Changes to a nanobody against a Bdellovibrionales HPt domain-containing protein

Target, the HPt domain-containing protein: MQTSYNIPPELKDTIPGYLSRRDQDIQALKTFAANEDFASMRSLGHKLKGNGSSFGFDQITEFGEQIMKACDAKNMLEINRLISSFEDEVVNIKSVVL

Starting nanobody (both chains numbered sequentially): QVQLVESGGGLAQAGGSLRLSCAASGRTGSIASSAWFRQPPGKEREFVAAGDWTTGKTYYADSVKGRFTISRDNAKNTVYLQMNSLKPEDTAVYYCAADATSPSTSESEYLYWGQGTQVTVSS

Computed backbone of the complex, before any changes:
Amino acid sequence: MQTSYNIPPELKDTIPGYLSRRDQDIQALKTFAANEDFASMRSLGHKLKGNGSSFGFDQITEFGEQIMKACDAKNMLEINRLISSFEDEVVNIKSVVL
Amino acid sequence: QVQLVESGGGLAQAGGSLRLSCAASGRTGSIASSAWFRQPPGKEREFVAAGDWTTGKTYYADSVKGRFTISRDNAKNTVYLQMNSLKPEDTAVYYCAADATSPSTSESEYLYWGQGTQVTVSS
Repeated sequence: MQTSYNIPPELKDTIPGYLSRRDQDIQALKTFAANEDFASMRSLGHKLKGNGSSFGFDQITEFGEQIMKACDAKNMLEINRLISSFEDEVVNIKSVVL
Repeated sequence: QVQLVESGGGLAQAGGSLRLSCAASGRTGSIASSAWFRQPPGKEREFVAAGDWTTGKTYYADSVKGRFTISRDNAKNTVYLQMNSLKPEDTAVYYCAADATSPSTSESEYLYWGQGTQVTVSS
């Protein structure tokens, strides 16, 4: 587990809101996965890829890319593993930065 | 999956009004927020307005506050942008966006996007 993050100073005050939206994403992913809605999960992966590194969370960007790839392959086992790992990463980020 | 289609763009005179529509189809029950962004000629895309459909709160860029109103007709799965007191600087391609989370002013926070509709305001 990563123990520090390089968060841009100008974004520090926005981090609680950013992480709250990642909690909402995790719930949405679970719903999309239950419905095998690969298209919505892929769009969510693209969103994470687009925003993770900007806030100092390179691993969130990587989760985004991996979710997209697993959706393209329709690999539900990998999708569920990624959702669980992403949830764990968000918990870890909160413990370190909040 | 959700699809968004904008309509209602066109030519308006300064001081006039337009109403943009964003019709959503597909699994629209996942939508918790919507937003409008715009891209003026030769400029980066910028935030205009957002609605949080869980809380009912709305948010506006300073440049449009008091003139533009975002709303939703849930029965029609349609989001609107009522644009009053239009100015030439409102000229842009307007994009509808939606997401499964609370709204943000950052375009990178939205799952679904429409194709855009042109608004042109002449003086």

Every structure and binding verdict here came from computation, and none was measured experimentally.

1. In this model, R27L, S102D and E109Q together appeared to leave the binder far worse at binding than the starting design, the initial template. Binder R27 in CDR1 had made a salt bridge to target D37. In CDR3, S102 had hydrogen-bonded to target Q24, and E109 had formed salt bridges with target R21 and R22. The candidate had no reliable pose. Removing two charged partners was a plausible cause, but no single change could be blamed.

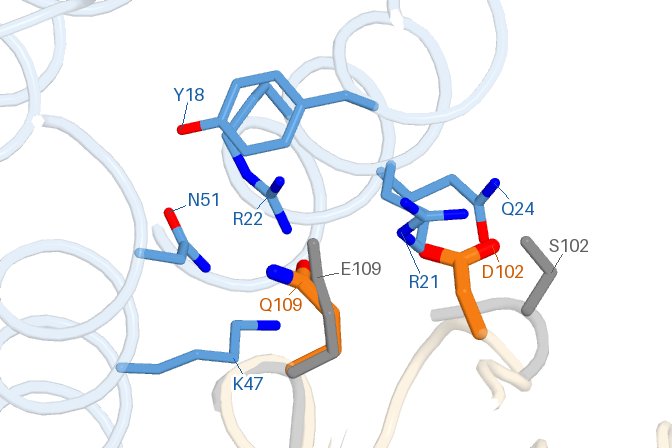
S102D and E109Q overlaid on the template's pose near target R21, R22 and Q24, with old side chains gray, new ones orange and target residues blue. Dashes in these pictures mark polar contacts in a single prediction; the discussion ignores those that don't recur across predictions.

2. Were the binder to take on T101I, S102R and E109D, the predicted result would be a large loss of binding. Binder T101 in CDR3 had rested against target R21, Q24 and D25, a polar patch. The model could not place this candidate with confidence. Isoleucine removed a hydroxyl, arginine added positive charge near target R21, and aspartate shortened the acid's reach, so any of the three might have contributed.

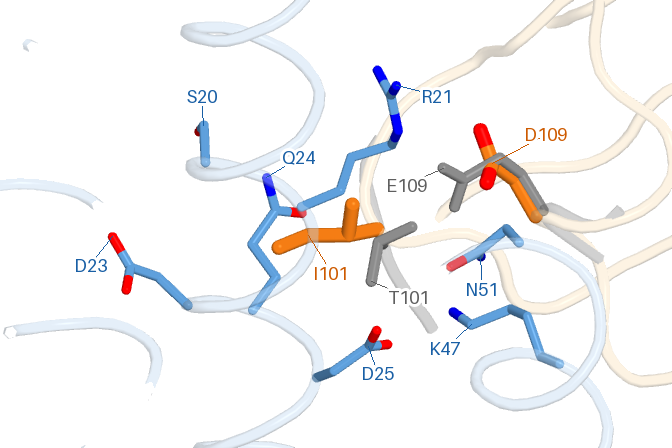
T101I and E109D overlaid on the template's pose, with target R21, Q24 and D25.

3. Re: E109L on this binder, the prediction was much looser binding, with no dependable pose. This candidate isolated position 109. Leucine could not replace glutamate's salt bridges to target R21 and R22, which suggested that the pair of arginines needed an acidic partner.

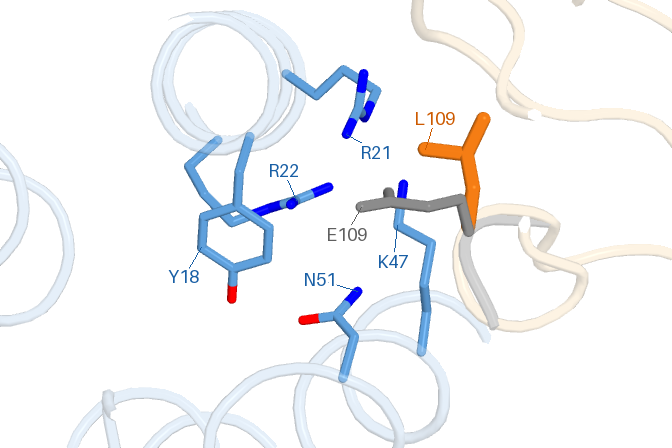
E109L overlaid on the template's pose, with target Y18, R21 and R22.

4. Binding-wise, the Y112N candidate was predicted to be severely impaired. Binder Y112 in CDR3 had hydrogen-bonded to target S40, and no convincing complex emerged with asparagine. The shorter side chain might have fallen short of the target, or the binder's loop might have needed the aromatic ring for support.

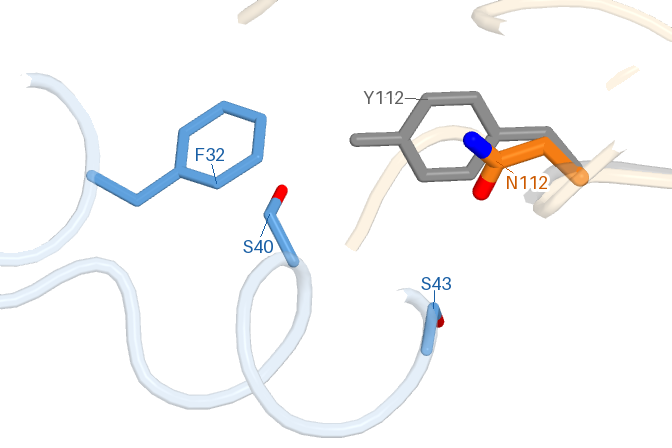
Y112N overlaid on the template's pose, with target F32, S40 and S43.

5. P103Q, S104Q and S108I, all in CDR3, appeared in the model to make binding far worse. Binder P103 had only grazed target R21, S104 had packed against that arginine, and the backbone of S108 had hydrogen-bonded to target N51. The candidate's placement was uncertain. Losing a rigid proline or enlarging two serines could have upset the loop, but the effects could not be separated.

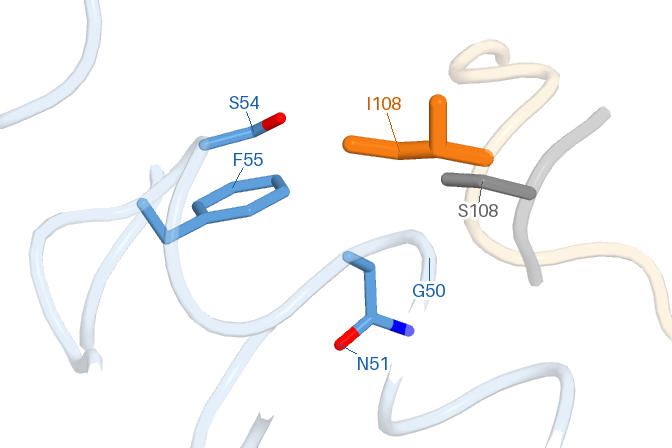
S108I with target G50, N51, S54 and F55.

6. With L111F, the expected result was a large loss of binding. Binder L111 in CDR3 had nestled against S43, L44 and K47 on a target helix. Phenylalanine kept the hydrophobic character yet gave no trustworthy pose, so its broad, rigid ring probably did not fit the space.

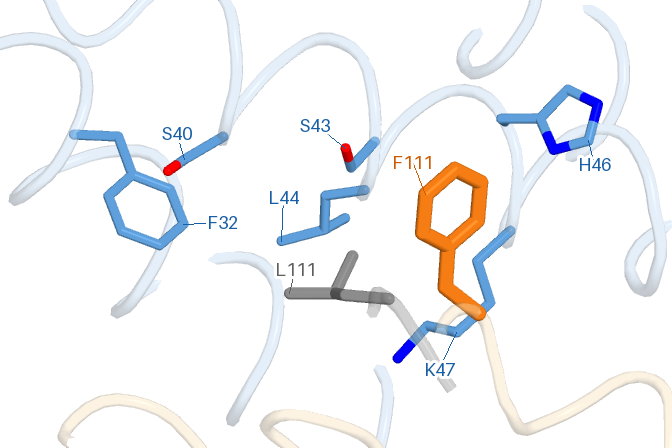
L111F with target S43, L44 and K47.

7. As for L111K, it was predicted to bind far more loosely than the template, again without a settled pose. Lysine would have brought a positive charge to a spot bordered by target L44 and K47. Taken with the phenylalanine result, this suggested a site that preferred a compact, nonpolar side chain.

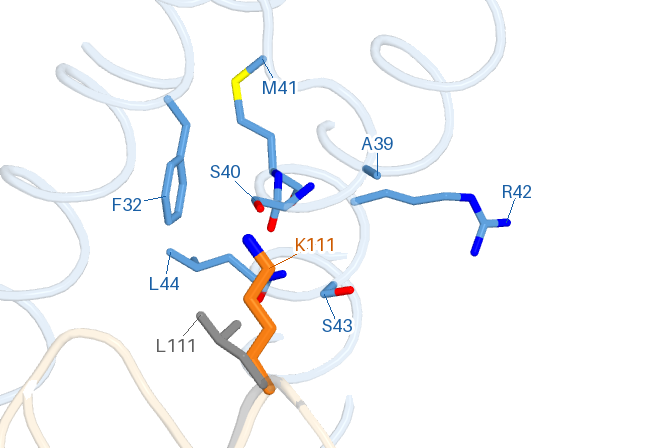
L111K overlaid on the template's pose, with target S40, S43 and L44.

8. In binding terms, the T101R candidate was modelled as badly impaired. Threonine had fitted against target R21, Q24 and D25. Arginine could in principle have paired with D25, but the model found no credible complex. Its bulk, or repulsion from target R21, might have outweighed that attraction.

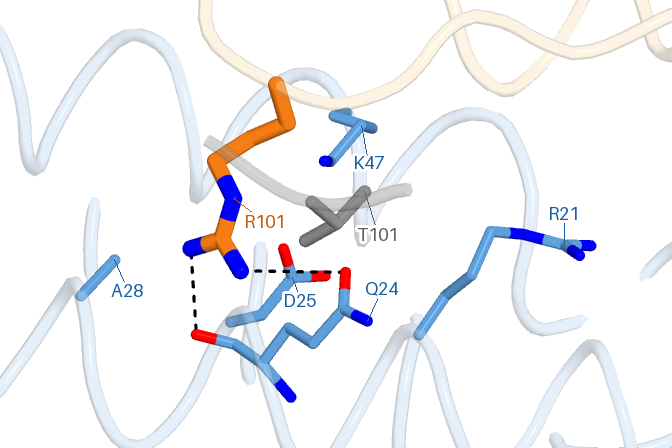
T101R with target R21, Q24, D25 and K47.

9. In this model, S106Y appeared to leave the binder better at binding, and it became the template. The serine in CDR3 had made no consistent contact, whereas tyrosine packed against target L11, T14 and F55. Covering this largely hydrophobic patch with a ring was the likely benefit. Binder S108 also gained packing against target N51, while binder Y112 lost its hydrogen bond to target S40, so that bond was apparently dispensable.

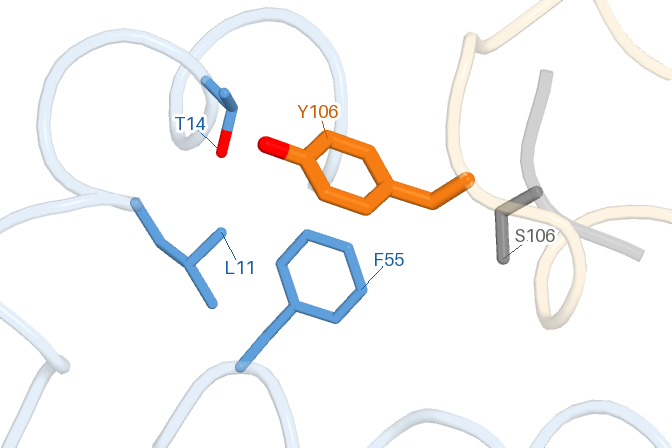
S106Y with target L11, T14 and F55.

10. Were the binder to take on Y106L, the computed result would be a loss of binding, so tyrosine stayed. Leucine still touched target F55 but no longer reached L11 or T14. Binder S108 lost both its packing and its backbone hydrogen bond with target N51, although binder Y112 regained its bond to target S40. Hydrophobicity without tyrosine's reach seemed insufficient.

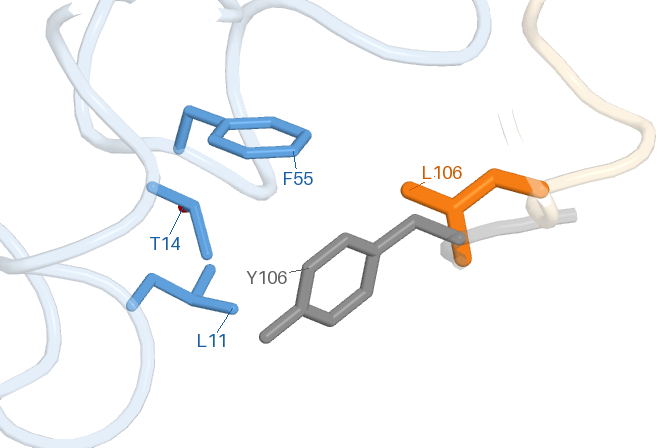
Y106L with target L11, T14 and F55.

11. Re: G29D, T101S and S108N together, the prediction was tighter binding, and all three entered the template. Position 29 in CDR1 made no lasting contact before or after. Binder S101 gave up threonine's packing on target R21, kept that on Q24, and hydrogen-bonded to target D25 and its backbone. Binder N108 retained the contacts with target N51 and added packing and a hydrogen bond at the backbone of target G50. Elsewhere, binder Y112 bonded to target S40 again, and binder Y106 lost touch with target L11. The new polar contacts could have explained the gain, but no change was tested alone.

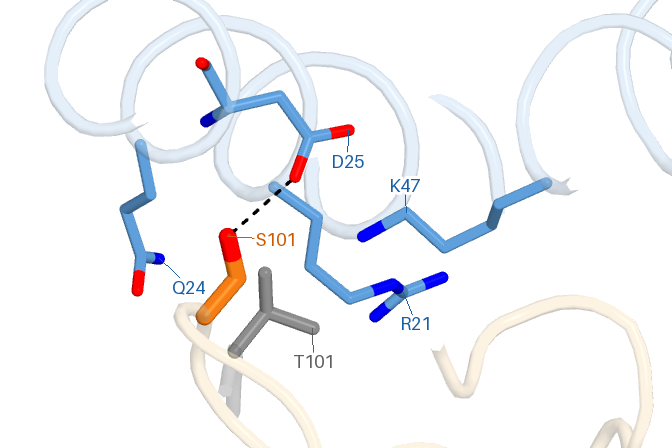
T101S with target R21, Q24, D25 and K47.

12. Binding-wise, the D99G candidate was predicted to be greatly impaired. Binder D99 in CDR3 had packed against target K47 and formed a salt bridge with it, while lying near the like-charged target D25. Glycine removed both the attraction and the repulsion, and no reliable pose remained. The salt bridge might have mattered more, though glycine could also have loosened the loop.

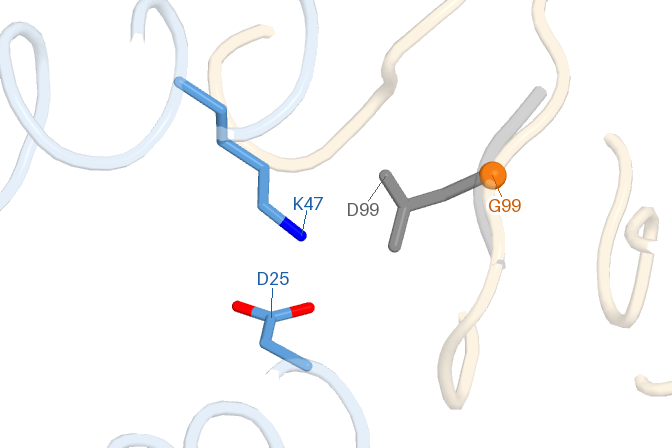
D99G with target D25 and K47.

13. S102L, N108S and E109W appeared in the model to leave the binder much worse at binding, with its position unresolved. They replaced the binder's hydrogen-bonding partners for target Q24 and G50, and its acid facing target R21 and R22. Serine at 108 had been tolerated in earlier templates, making the other two changes likelier causes. Losing the glutamate had already been costly by itself.

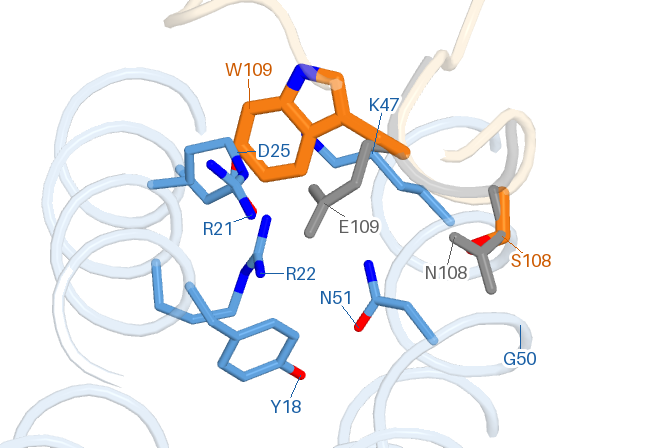
E109W and N108S overlaid on the template's pose, with target R21, R22, G50 and N51.

14. With Y106V, the predicted result was a loss of binding. In this template, binder Y106 packed against target F55, whereas valine made no consistent contact at all. Binder N108 also lost its backbone hydrogen bond to target N51. As with leucine, a smaller side chain seemed to weaken the hold of the neighbouring stretch of loop too.

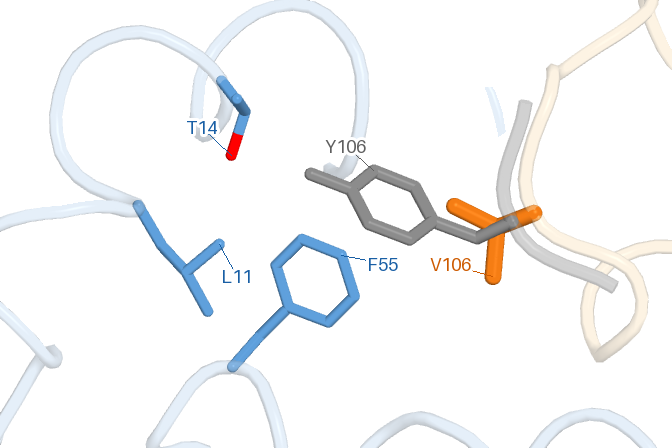
Y106V with target L11, T14 and F55.

15. As for L111I, it was predicted to bind more tightly and was carried into the template. Isoleucine touched the same target residues as leucine: S43, L44 and K47. Meanwhile, binder N108 lost its packing on target G50, and binder Y112 lost its bond to target S40. The contacts did not explain the gain, though isoleucine's different branching might have fitted the helix surface better.

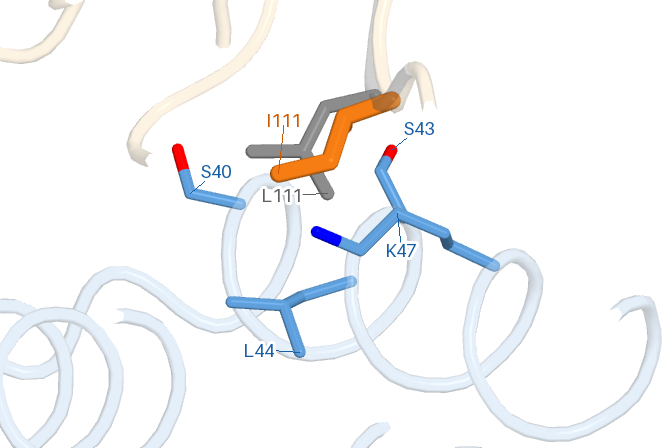
L111I with target S40, S43, L44 and K47.

16. In binding terms, the candidate with S102R, P103E and Y112T was modelled as severely impaired, and it could not be placed reliably. Binder S102 had hydrogen-bonded to target Q24 through both backbone and side chain. Binder P103 had only brushed target R21, and binder Y112 had sat at the fringe of target S40 and S43. Each position had already featured in a large predicted loss, so the cause remained open.

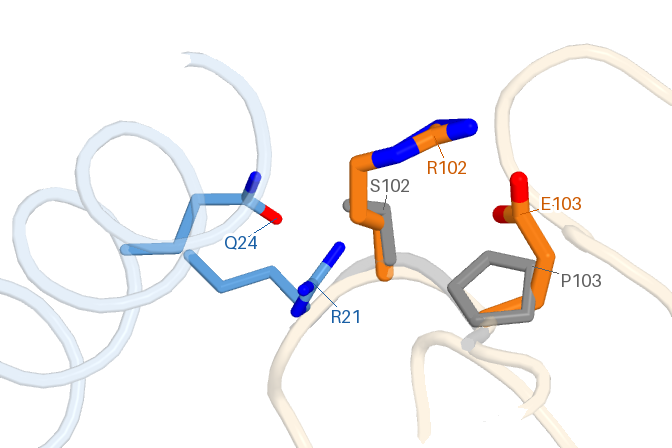
S102R and P103E overlaid on the template's pose, with target R21 and Q24.

17. In this model, D99N appeared to leave the binder far worse at binding. Asparagine still hydrogen-bonded to target K47, but the salt bridge and packing disappeared. Binder S101 lost a hydrogen bond that it made in the template to the backbone of target R21, while binder Y112 regained its bond to target S40. Since asparagine closely matches aspartate in shape, this pointed to the negative charge as the important feature, despite nearby target D25.

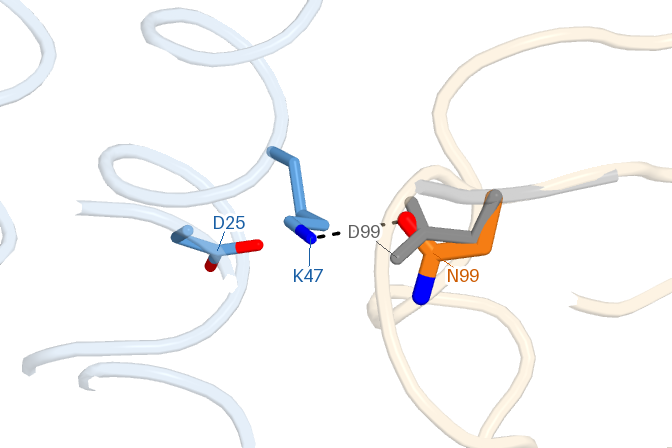
D99N with target D25 and K47.

18. Were the binder to take on Y110W, the predicted result would be a large improvement in binding, so it joined the template. Both rings at this CDR3 position made only glancing contact with target K47. The gains were elsewhere: binder Y106 packed on target T14, binder N108 hydrogen-bonded to target S54, and binder E109 packed on target Y18. Tryptophan might therefore have acted indirectly, bracing the loop so that its neighbours sat better.

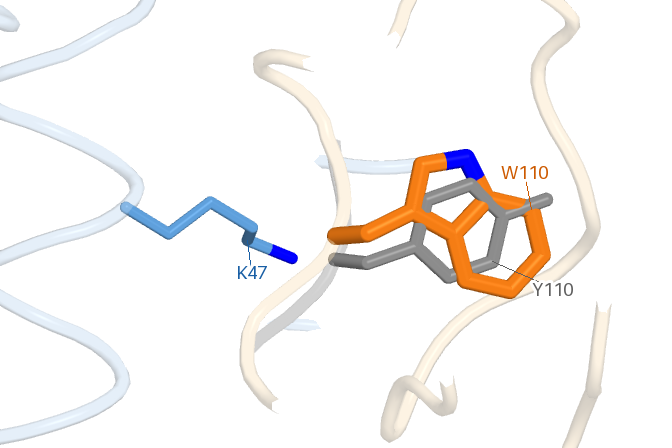
Y110W with target K47.

That candidate was the best overall, carrying G29D, T101S, S106Y, S108N, Y110W and L111I. It had a confidently modelled interface and was predicted to bind far better than the starting design.

Final sequence: QVQLVESGGGLAQAGGSLRLSCAASGRTDSIASSAWFRQPPGKEREFVAAGDWTTGKTYYADSVKGRFTISRDNAKNTVYLQMNSLKPEDTAVYYCAADASSPSTYENEWIYWGQGTQVTVSS

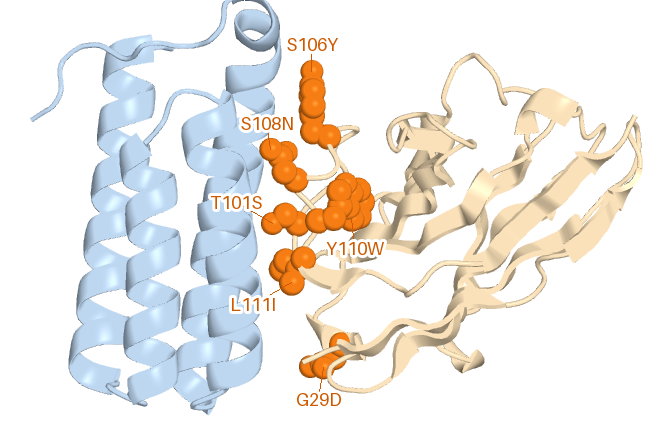
The final complex, with the target pale blue, the binder pale orange and side chains that differ from the start shown as orange spheres.

For this target, the predictions favored an interface carried mainly by CDR3, with two acids: binder D99 facing target K47, and binder E109 facing target R21 and R22. They favored a large aromatic at binder 106 over target L11, T14 and F55, and a compact aliphatic residue at binder 111, preferably isoleucine, against target S43, L44 and K47. Tryptophan was preferred at binder 110 despite making little direct contact.

Small polar residues appeared to suit the rest: binder S101 and S102 beside target R21, Q24 and D25, and binder N108 beside target G50, N51 and S54. Those choices rested on combined changes and were less certain. Outside CDR3, binder R27 paired with target D37, binder S30 touched target F32, and framework Q1 met target A39, S40 and S43, though none was varied alone.

The predictions argued against removing either acid, putting arginine at binder 101, shrinking Y106, or placing phenylalanine or lysine at 111. They also favored keeping Y112 over asparagine, even though its hydrogen bond came and went.